Designing a minibinder for a DUF4440 domain-containing protein

How does a small protein hold on to a surface that mixes charges, greasy side chains and exposed backbone? Charges and backbone groups give up water when covered and need new partners, while nonpolar patches need a matching shape. This is the problem posed by our target, a DUF4440 domain-containing protein from Bacteroidota. Every structure and binding effect here is predicted by computation, and none is measured in a laboratory.

The target sequence: MSLKMKSMSLLLFAVLITSCQVEKSNQKEKPITKEEIKIAQDLIQGAFDDLWGGVDSTKISKYHTKDFIILEQGEIWDNDRIKEYMKSQLARPNRAKRINKMDYISIEKFGNSIQIAYFNEADFTRADTLVGKAKWLESAVAVKTEIGWRLKMMHSTGVRD

The starting binder, 63 residues long: MEKLNFAGRTEAEVKKIAADFRNKNPGLDAEELLDLMKSQYGSELSLPDPEKSEFVKEFFKQK

The site combines strand residues, including the target's Phe124, Ala134 and Trp136, with loops carrying Gln73, Arg92 and Arg160. The binder approaches mainly with its second helix and the loop before it. All mutations are in the binder, and each mutant is compared with the parent, the best design so far.

1. Would you call the G27K, S39I mutant better, worse or a tie? Worse, by prediction. In the parent, the backbone of loop residue Gly27 hydrogen-bonds to the target's Arg126, while Ser39 in the second helix bonds to the target's Glu72, Gln73 and Trp136. The mutant cannot be placed reliably. Isoleucine lacks serine's hydroxyl, and lysine brings a positive charge toward an arginine, so either could be responsible.

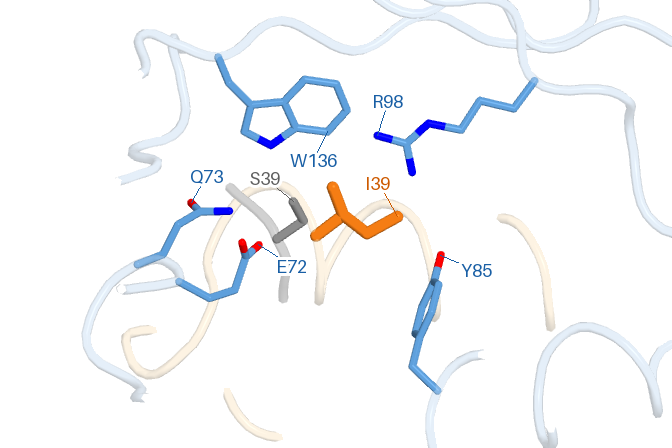
S39I near the target's Glu72, Gln73 and Trp136, with the old side chain gray, the new one orange and target residues blue. In every panel, a dashed line is a polar contact in that particular model; the text follows the consensus of the predictions, so the two can differ.

2. We need a binder at least as good as the parent; does E31K clear that bar? Yes, it is predicted to match it. Glu31, in the second helix, forms a salt bridge with the target's Arg92. Lysine merely rests against that arginine, and the bridge from the binder's Asp35 to it also disappears. These particular ion pairs seem dispensable, perhaps because water competes for them. The parent stays.

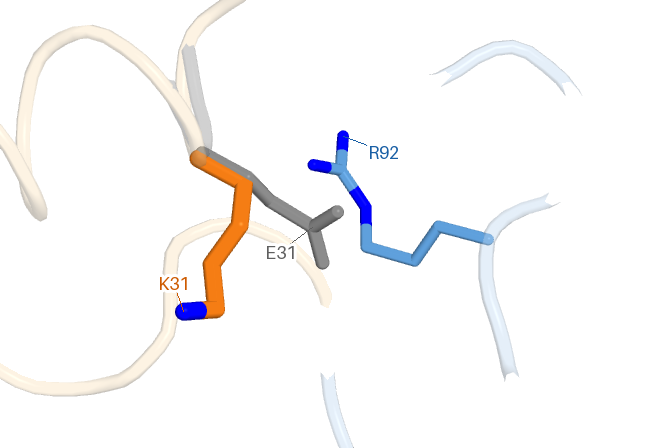
E31K beside the target's Arg92.

3. Does E44D make a weaker binder? No, predicted binding is essentially unchanged. Glu44 in the second helix pairs with the target's Arg160, which the shorter aspartate only grazes. Elsewhere, the binder's Arg9 comes close to the like-charged Arg160, and its Glu31 settles against the target's Arg92. This salt bridge also appears to contribute little, and we keep the parent.

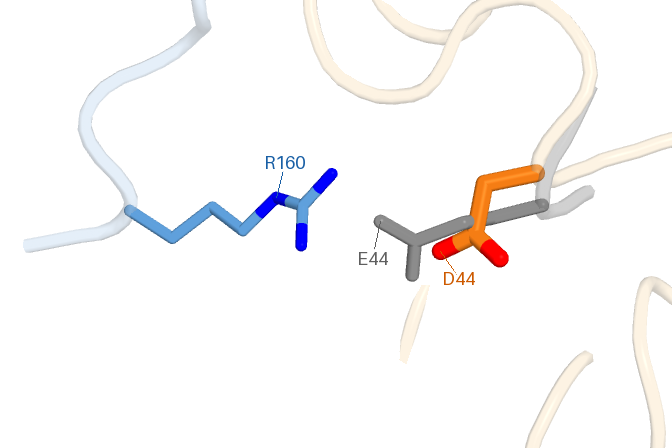
E44D beside the target's Arg160.

4. Before we order N25A, L36E, should we expect it to bind better or worse? Worse; predicted binding drops. The binder's loop residue Asn25 lies against the target's Gly132 and hydrogen-bonds to the backbone of Lys133, and Leu36 in the second helix covers the target's Phe124, Ala134 and Trp136. The mutant has no dependable binding geometry. A carboxylate on that nonpolar patch is probably costly, but alanine also removes a hydrogen-bonding group, so the blame cannot be divided. We discard both.

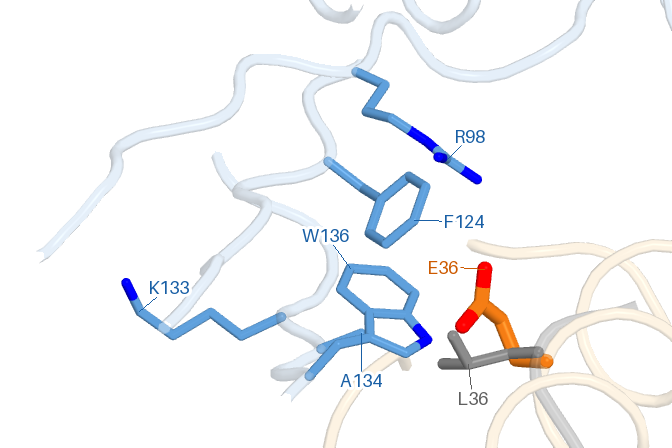
L36E among the target's Phe124, Ala134 and Trp136.

5. Better, worse or tied: where does L28V, K38F belong? It is predicted to be worse and is set aside. Leu28 in the binder's loop lies on the target's Val131 and Gly132, whereas Lys38 in the second helix only brushes the target's Gln73. No convincing complex emerges. Valine may be too short for leucine's job, though exchanging a charged lysine for an aromatic ring could matter too.

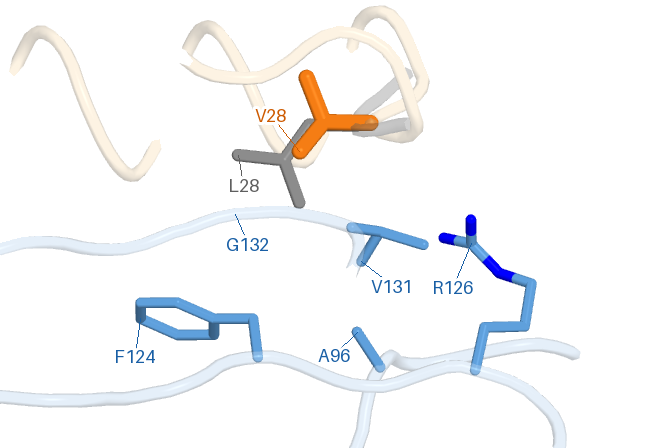
L28V near the target's Val131 and Gly132.

6. Is E31S, S39Q at least the parent's equal? No, it falls short in the prediction. The mutations remove Glu31's charge beside the target's Arg92 and lengthen the side chain that bonds to the target's Glu72 and Trp136, leaving the binder's position uncertain. Since position 31 tolerates lysine, suspicion falls on Gln39, which may be too large for serine's place. Neither mutation is tested alone, and neither is kept.

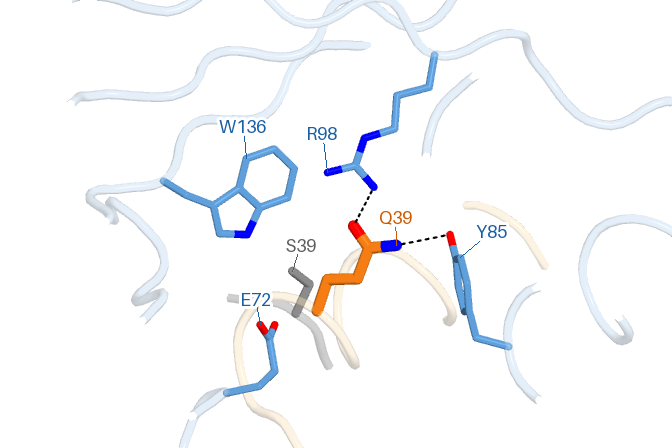
S39Q near the target's Glu72, Tyr85 and Trp136.

7. Does E32K, Q40R weaken the binder? Yes, it is predicted to be far weaker. Both positions lie in the second helix. Glu32 pairs with the target's Arg126 and hydrogen-bonds to the backbone of Ala96, while Gln40 bonds to the backbone of the target's Lys135 and Val159. The mutant finds no trustworthy arrangement. Each mutation adds positive charge near basic target residues, a plausible cause, and the parent stands.

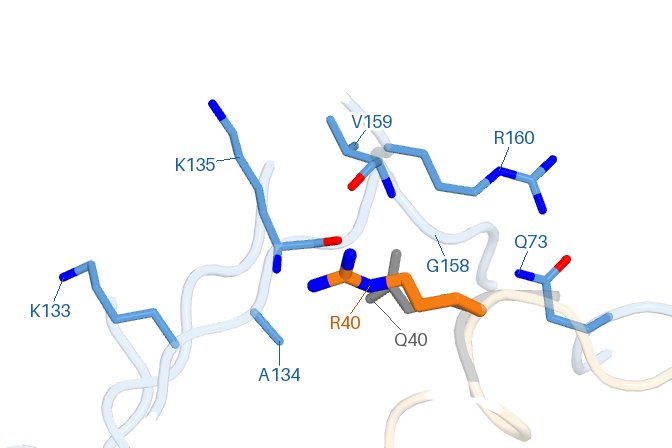
Q40R laid onto the parent's pose, near the target's Lys135, Val159 and Arg160.

8. If we order S43A, should we expect better or worse binding? Better; predicted binding improves. Ser43, in the second helix, makes a backbone-to-backbone hydrogen bond with the target's Gln73. Alanine keeps this bond and adds contact with the target's Gly74. The hydroxyl seems unnecessary, and alanine's preference for helices may steady the backbone. This mutant becomes the parent.

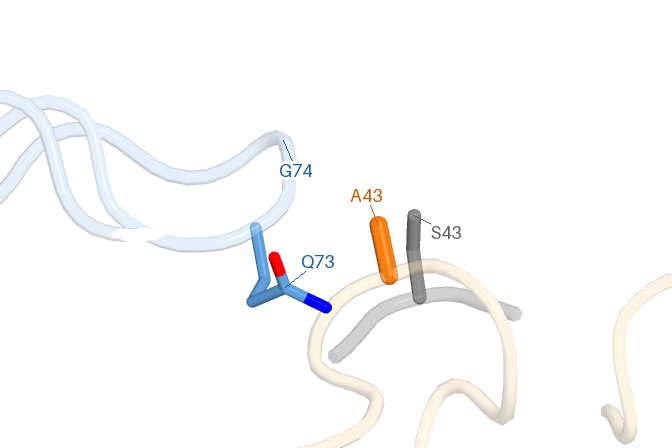
S43A beside the target's Gln73 and Gly74.

9. Is P26S, L28I a gain, a loss or a tie? A large predicted loss. In the parent's loop, Pro26 hardly reaches the target's Val131, while Leu28 nestles against the target's Phe124, Val131 and Gly132. The mutant's placement is unreliable. Isoleucine, like valine, branches next to the backbone and may fit poorly, but losing proline could also loosen the loop. Both mutations are dropped.

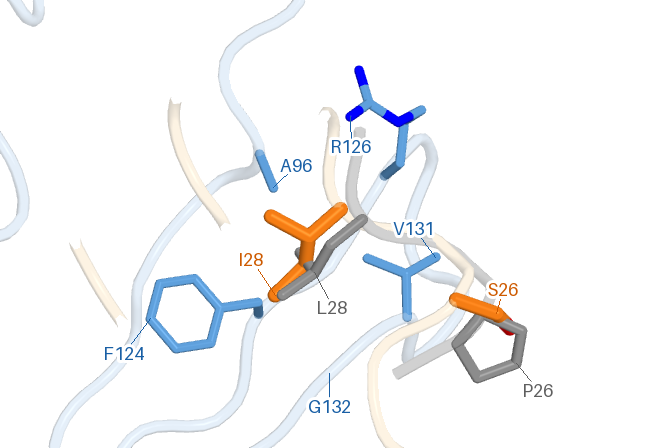
L28I and P26S near the target's Phe124, Val131 and Gly132.

10. Does Q40R on its own meet the parent's standard? No, it is predicted to fall far short. Gln40 hydrogen-bonds to the backbone of the target's Lys135 and Val159 and lies against Gly158 and Arg160. With arginine there, no credible complex is found. A glutamine amide both donates and accepts hydrogen bonds, whereas arginine's longer, charged side chain only donates, which may explain the mismatch. We retain Gln40. This mutation could account for the result of mutant 7, so the effect of E32K remains unknown.

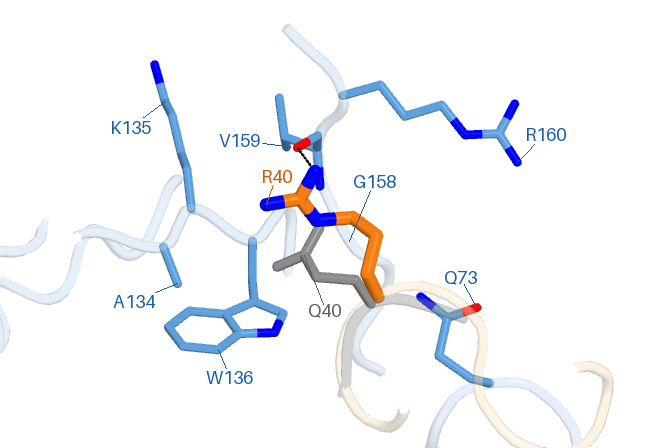
Q40R among the target's Lys135, Gly158, Val159 and Arg160.

11. Is K24E, Y41M a weaker binder? No, it is predicted to be a much stronger one. In the first helix, Lys24 pairs with the target's Asp161, and glutamate switches to Arg160. In the second, methionine replaces tyrosine against that same arginine. The binder's Phe21 now meets Arg160 too, and its Gly27 and Gly42 gain backbone hydrogen bonds to the target's Val131 and Gln73, respectively. Lost are the binder's Asp35 bond to Gln89, its Gln40 backbone bond to Arg160 and its Ala43 contact with Gly74. An acid and a flexible nonpolar chain may suit arginine's charged tip and hydrocarbon stem, but neither mutation can claim the gain alone. Both enter the new parent.

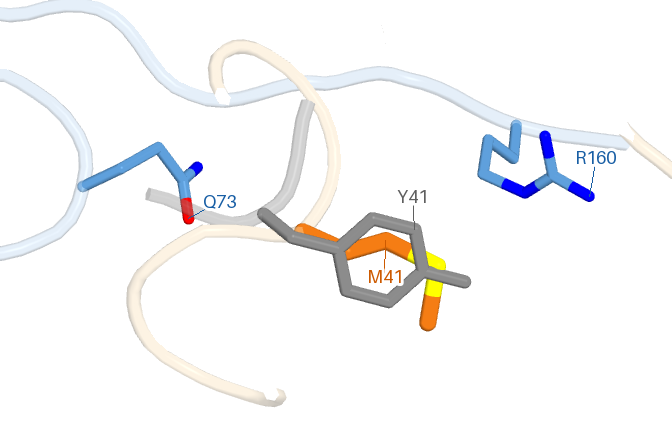
Y41M near the target's Gln73 and Arg160.

12. Suppose we order F21V, S46G: better or worse? Neither; predicted binding is about the same. Valine in the first helix gives up Phe21's contact with the target's Arg160, and loop position 46 has no lasting target contact with either side chain. The binder's Glu24 bridge to Arg160 and its Ala43 backbone pairing with Gln73 also go. The contacts do not explain the tie, which cautions against crediting the previous gain to that bridge alone. The parent remains.

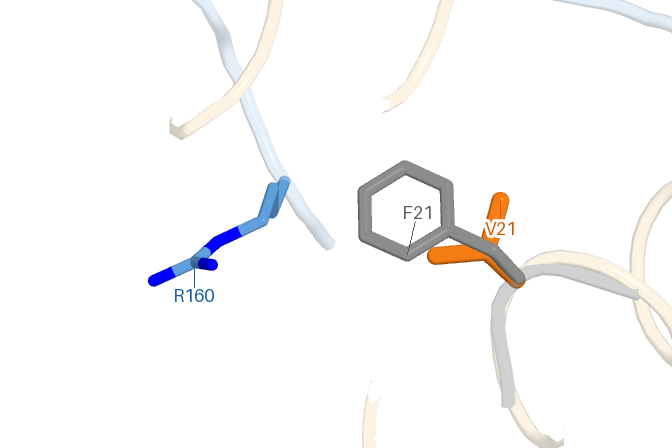
F21V near the target's Arg160.

13. How would you rate M37L, K63Q: better, worse or level? Better, according to the prediction. Neither position 37 in the second helix nor position 63 at the chain's end touches the target steadily, before or after. However, the neighboring Leu36 regains contact with the target's Phe124, Ala134 and Trp136, present at the start but absent in this parent. Leu37 might help seat the helix, although the two mutations are not separated. Both are carried forward.

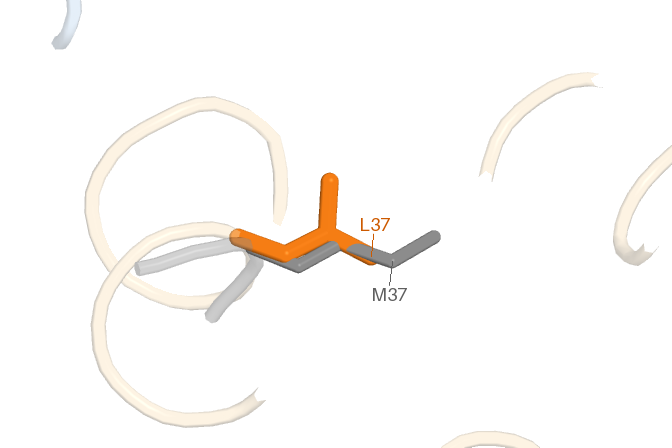
M37L, with no target residue close enough to be drawn.

14. Does A7S, P48N hold its own against the parent? Yes, the two are predicted to be about equal. Loop position 7 makes no steady target contact either way. Loop residue Pro48 rests on the target's Gly74 and Glu75, and asparagine keeps only Glu75, while the binder's Ser39 gains a backbone bond to the target's Gln73. These small shifts may offset one another. We keep the parent.

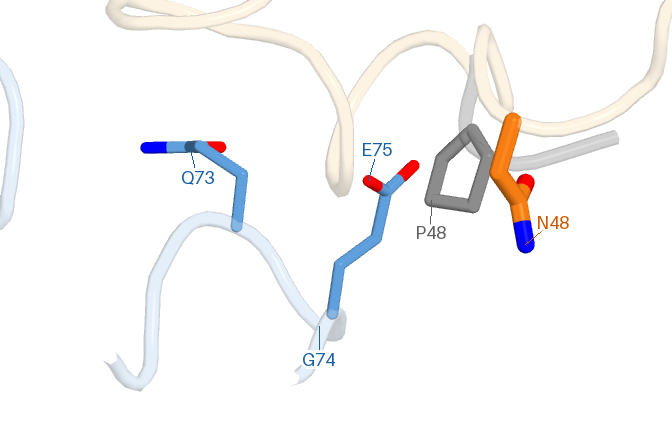
P48N near the target's Gln73, Gly74 and Glu75.

15. Does E32W cost us binding? Yes, the mutant is predicted to be weaker. Glu32 now forms salt bridges with the target's Arg92 and Arg126 and bonds to the backbone of Ala96. Tryptophan instead leans on the target's Arg92, Arg95, Arg98 and Phe124. Meanwhile the binder's Asn25 loses the target's Gly132, Gln40 its backbone bond to Gln73, and Pro48 its contact with Gly74. The ring apparently cannot replace a carboxylate among these arginines and may nudge the binder out of place. Glu32 stays.

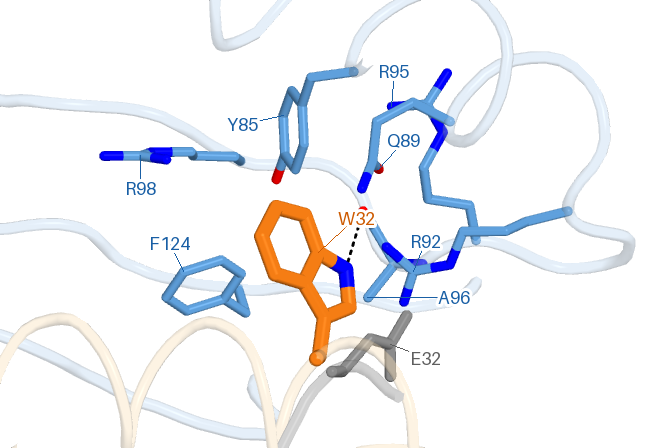
E32W among the target's Arg92, Arg95, Arg98 and Phe124.

16. Weighing an order for D29S, E32S, do we expect binding to rise or fall? It is predicted to fall sharply. The binder's loop residue Asp29 pairs with the target's Arg92, as does Glu32, which also holds Arg126. With serines at both positions, no binding mode is well supported. Stripping the acids from this basic patch is the likely cause, though their shares are unknown. We keep both acids.

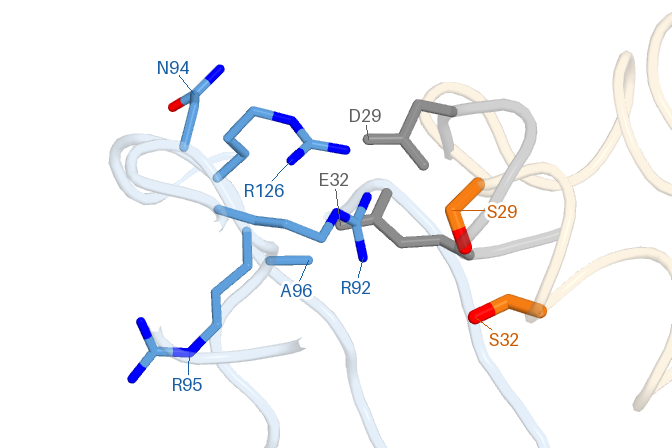
E32S and D29S laid onto the parent's pose, near the target's Arg92, Ala96 and Arg126.

17. Better, worse or a tie for L28Y, D29R? Far worse, by prediction. In the parent's loop, Leu28 fits against the target's Val131 and Gly132, and Asp29 pairs with its Arg92. The mutant cannot be positioned with confidence. Tyrosine may crowd leucine's place, and arginine may turn attraction into repulsion. Either could suffice, and the parent is unchanged.

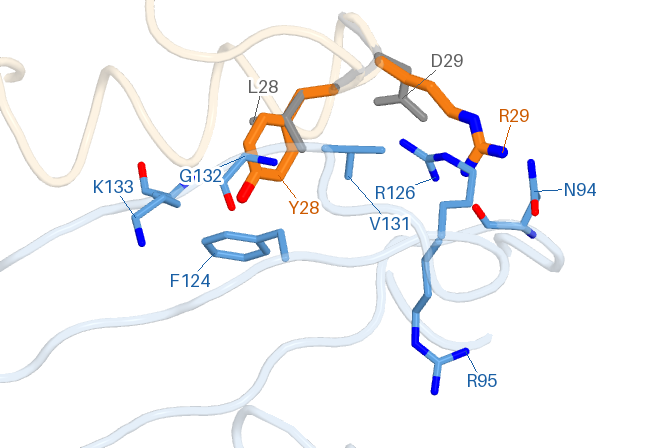
L28Y and D29R laid onto the parent's pose, near the target's Arg126, Val131 and Gly132.

The best design is therefore mutant 13, carrying K24E, M37L, Y41M, S43A and K63Q. It is predicted to bind far better than the starting design, with a confidently modelled interface.

Its sequence: MEKLNFAGRTEAEVKKIAADFRNENPGLDAEELLDLLKSQMGAELSLPDPEKSEFVKEFFKQQ

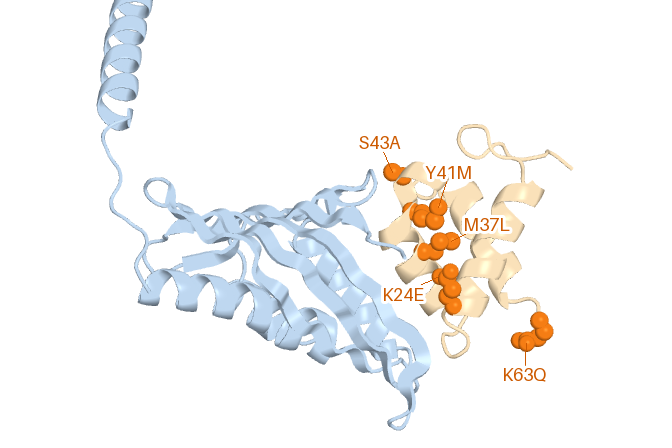
The final complex, with the target pale blue, the binder pale orange and side chains that differ from the start as orange spheres.

So what does this target want? The predictions most clearly favor a neutral amide at binder position 40, bonding to the backbone of the target's Lys135 and Val159, and an acid at position 32, facing the target's Arg92 and Arg126. Arginine at the former and tryptophan at the latter each lower predicted binding on their own. Alanine is favored over serine at position 43, beside the target's Gln73.

With less certainty, because these positions change only in pairs, the predictions favor keeping the binder's Leu36 on the target's Phe124, Ala134 and Trp136, Leu28 on Val131 and Gly132, the small, polar Ser39 at Trp136, Asp29 at Arg92, and Asn25 and Gly27 along the neighboring strands. They also favor Glu24 with Met41 around the target's Arg160, and Leu37 with Gln63 away from the interface. Positions 31 and 44 tolerate losing their salt bridges. What the predictions suggest avoiding is charge on the nonpolar patch, larger side chains at position 39, reshaping the loop around Leu28, and removing or reversing the acids at positions 29 and 32.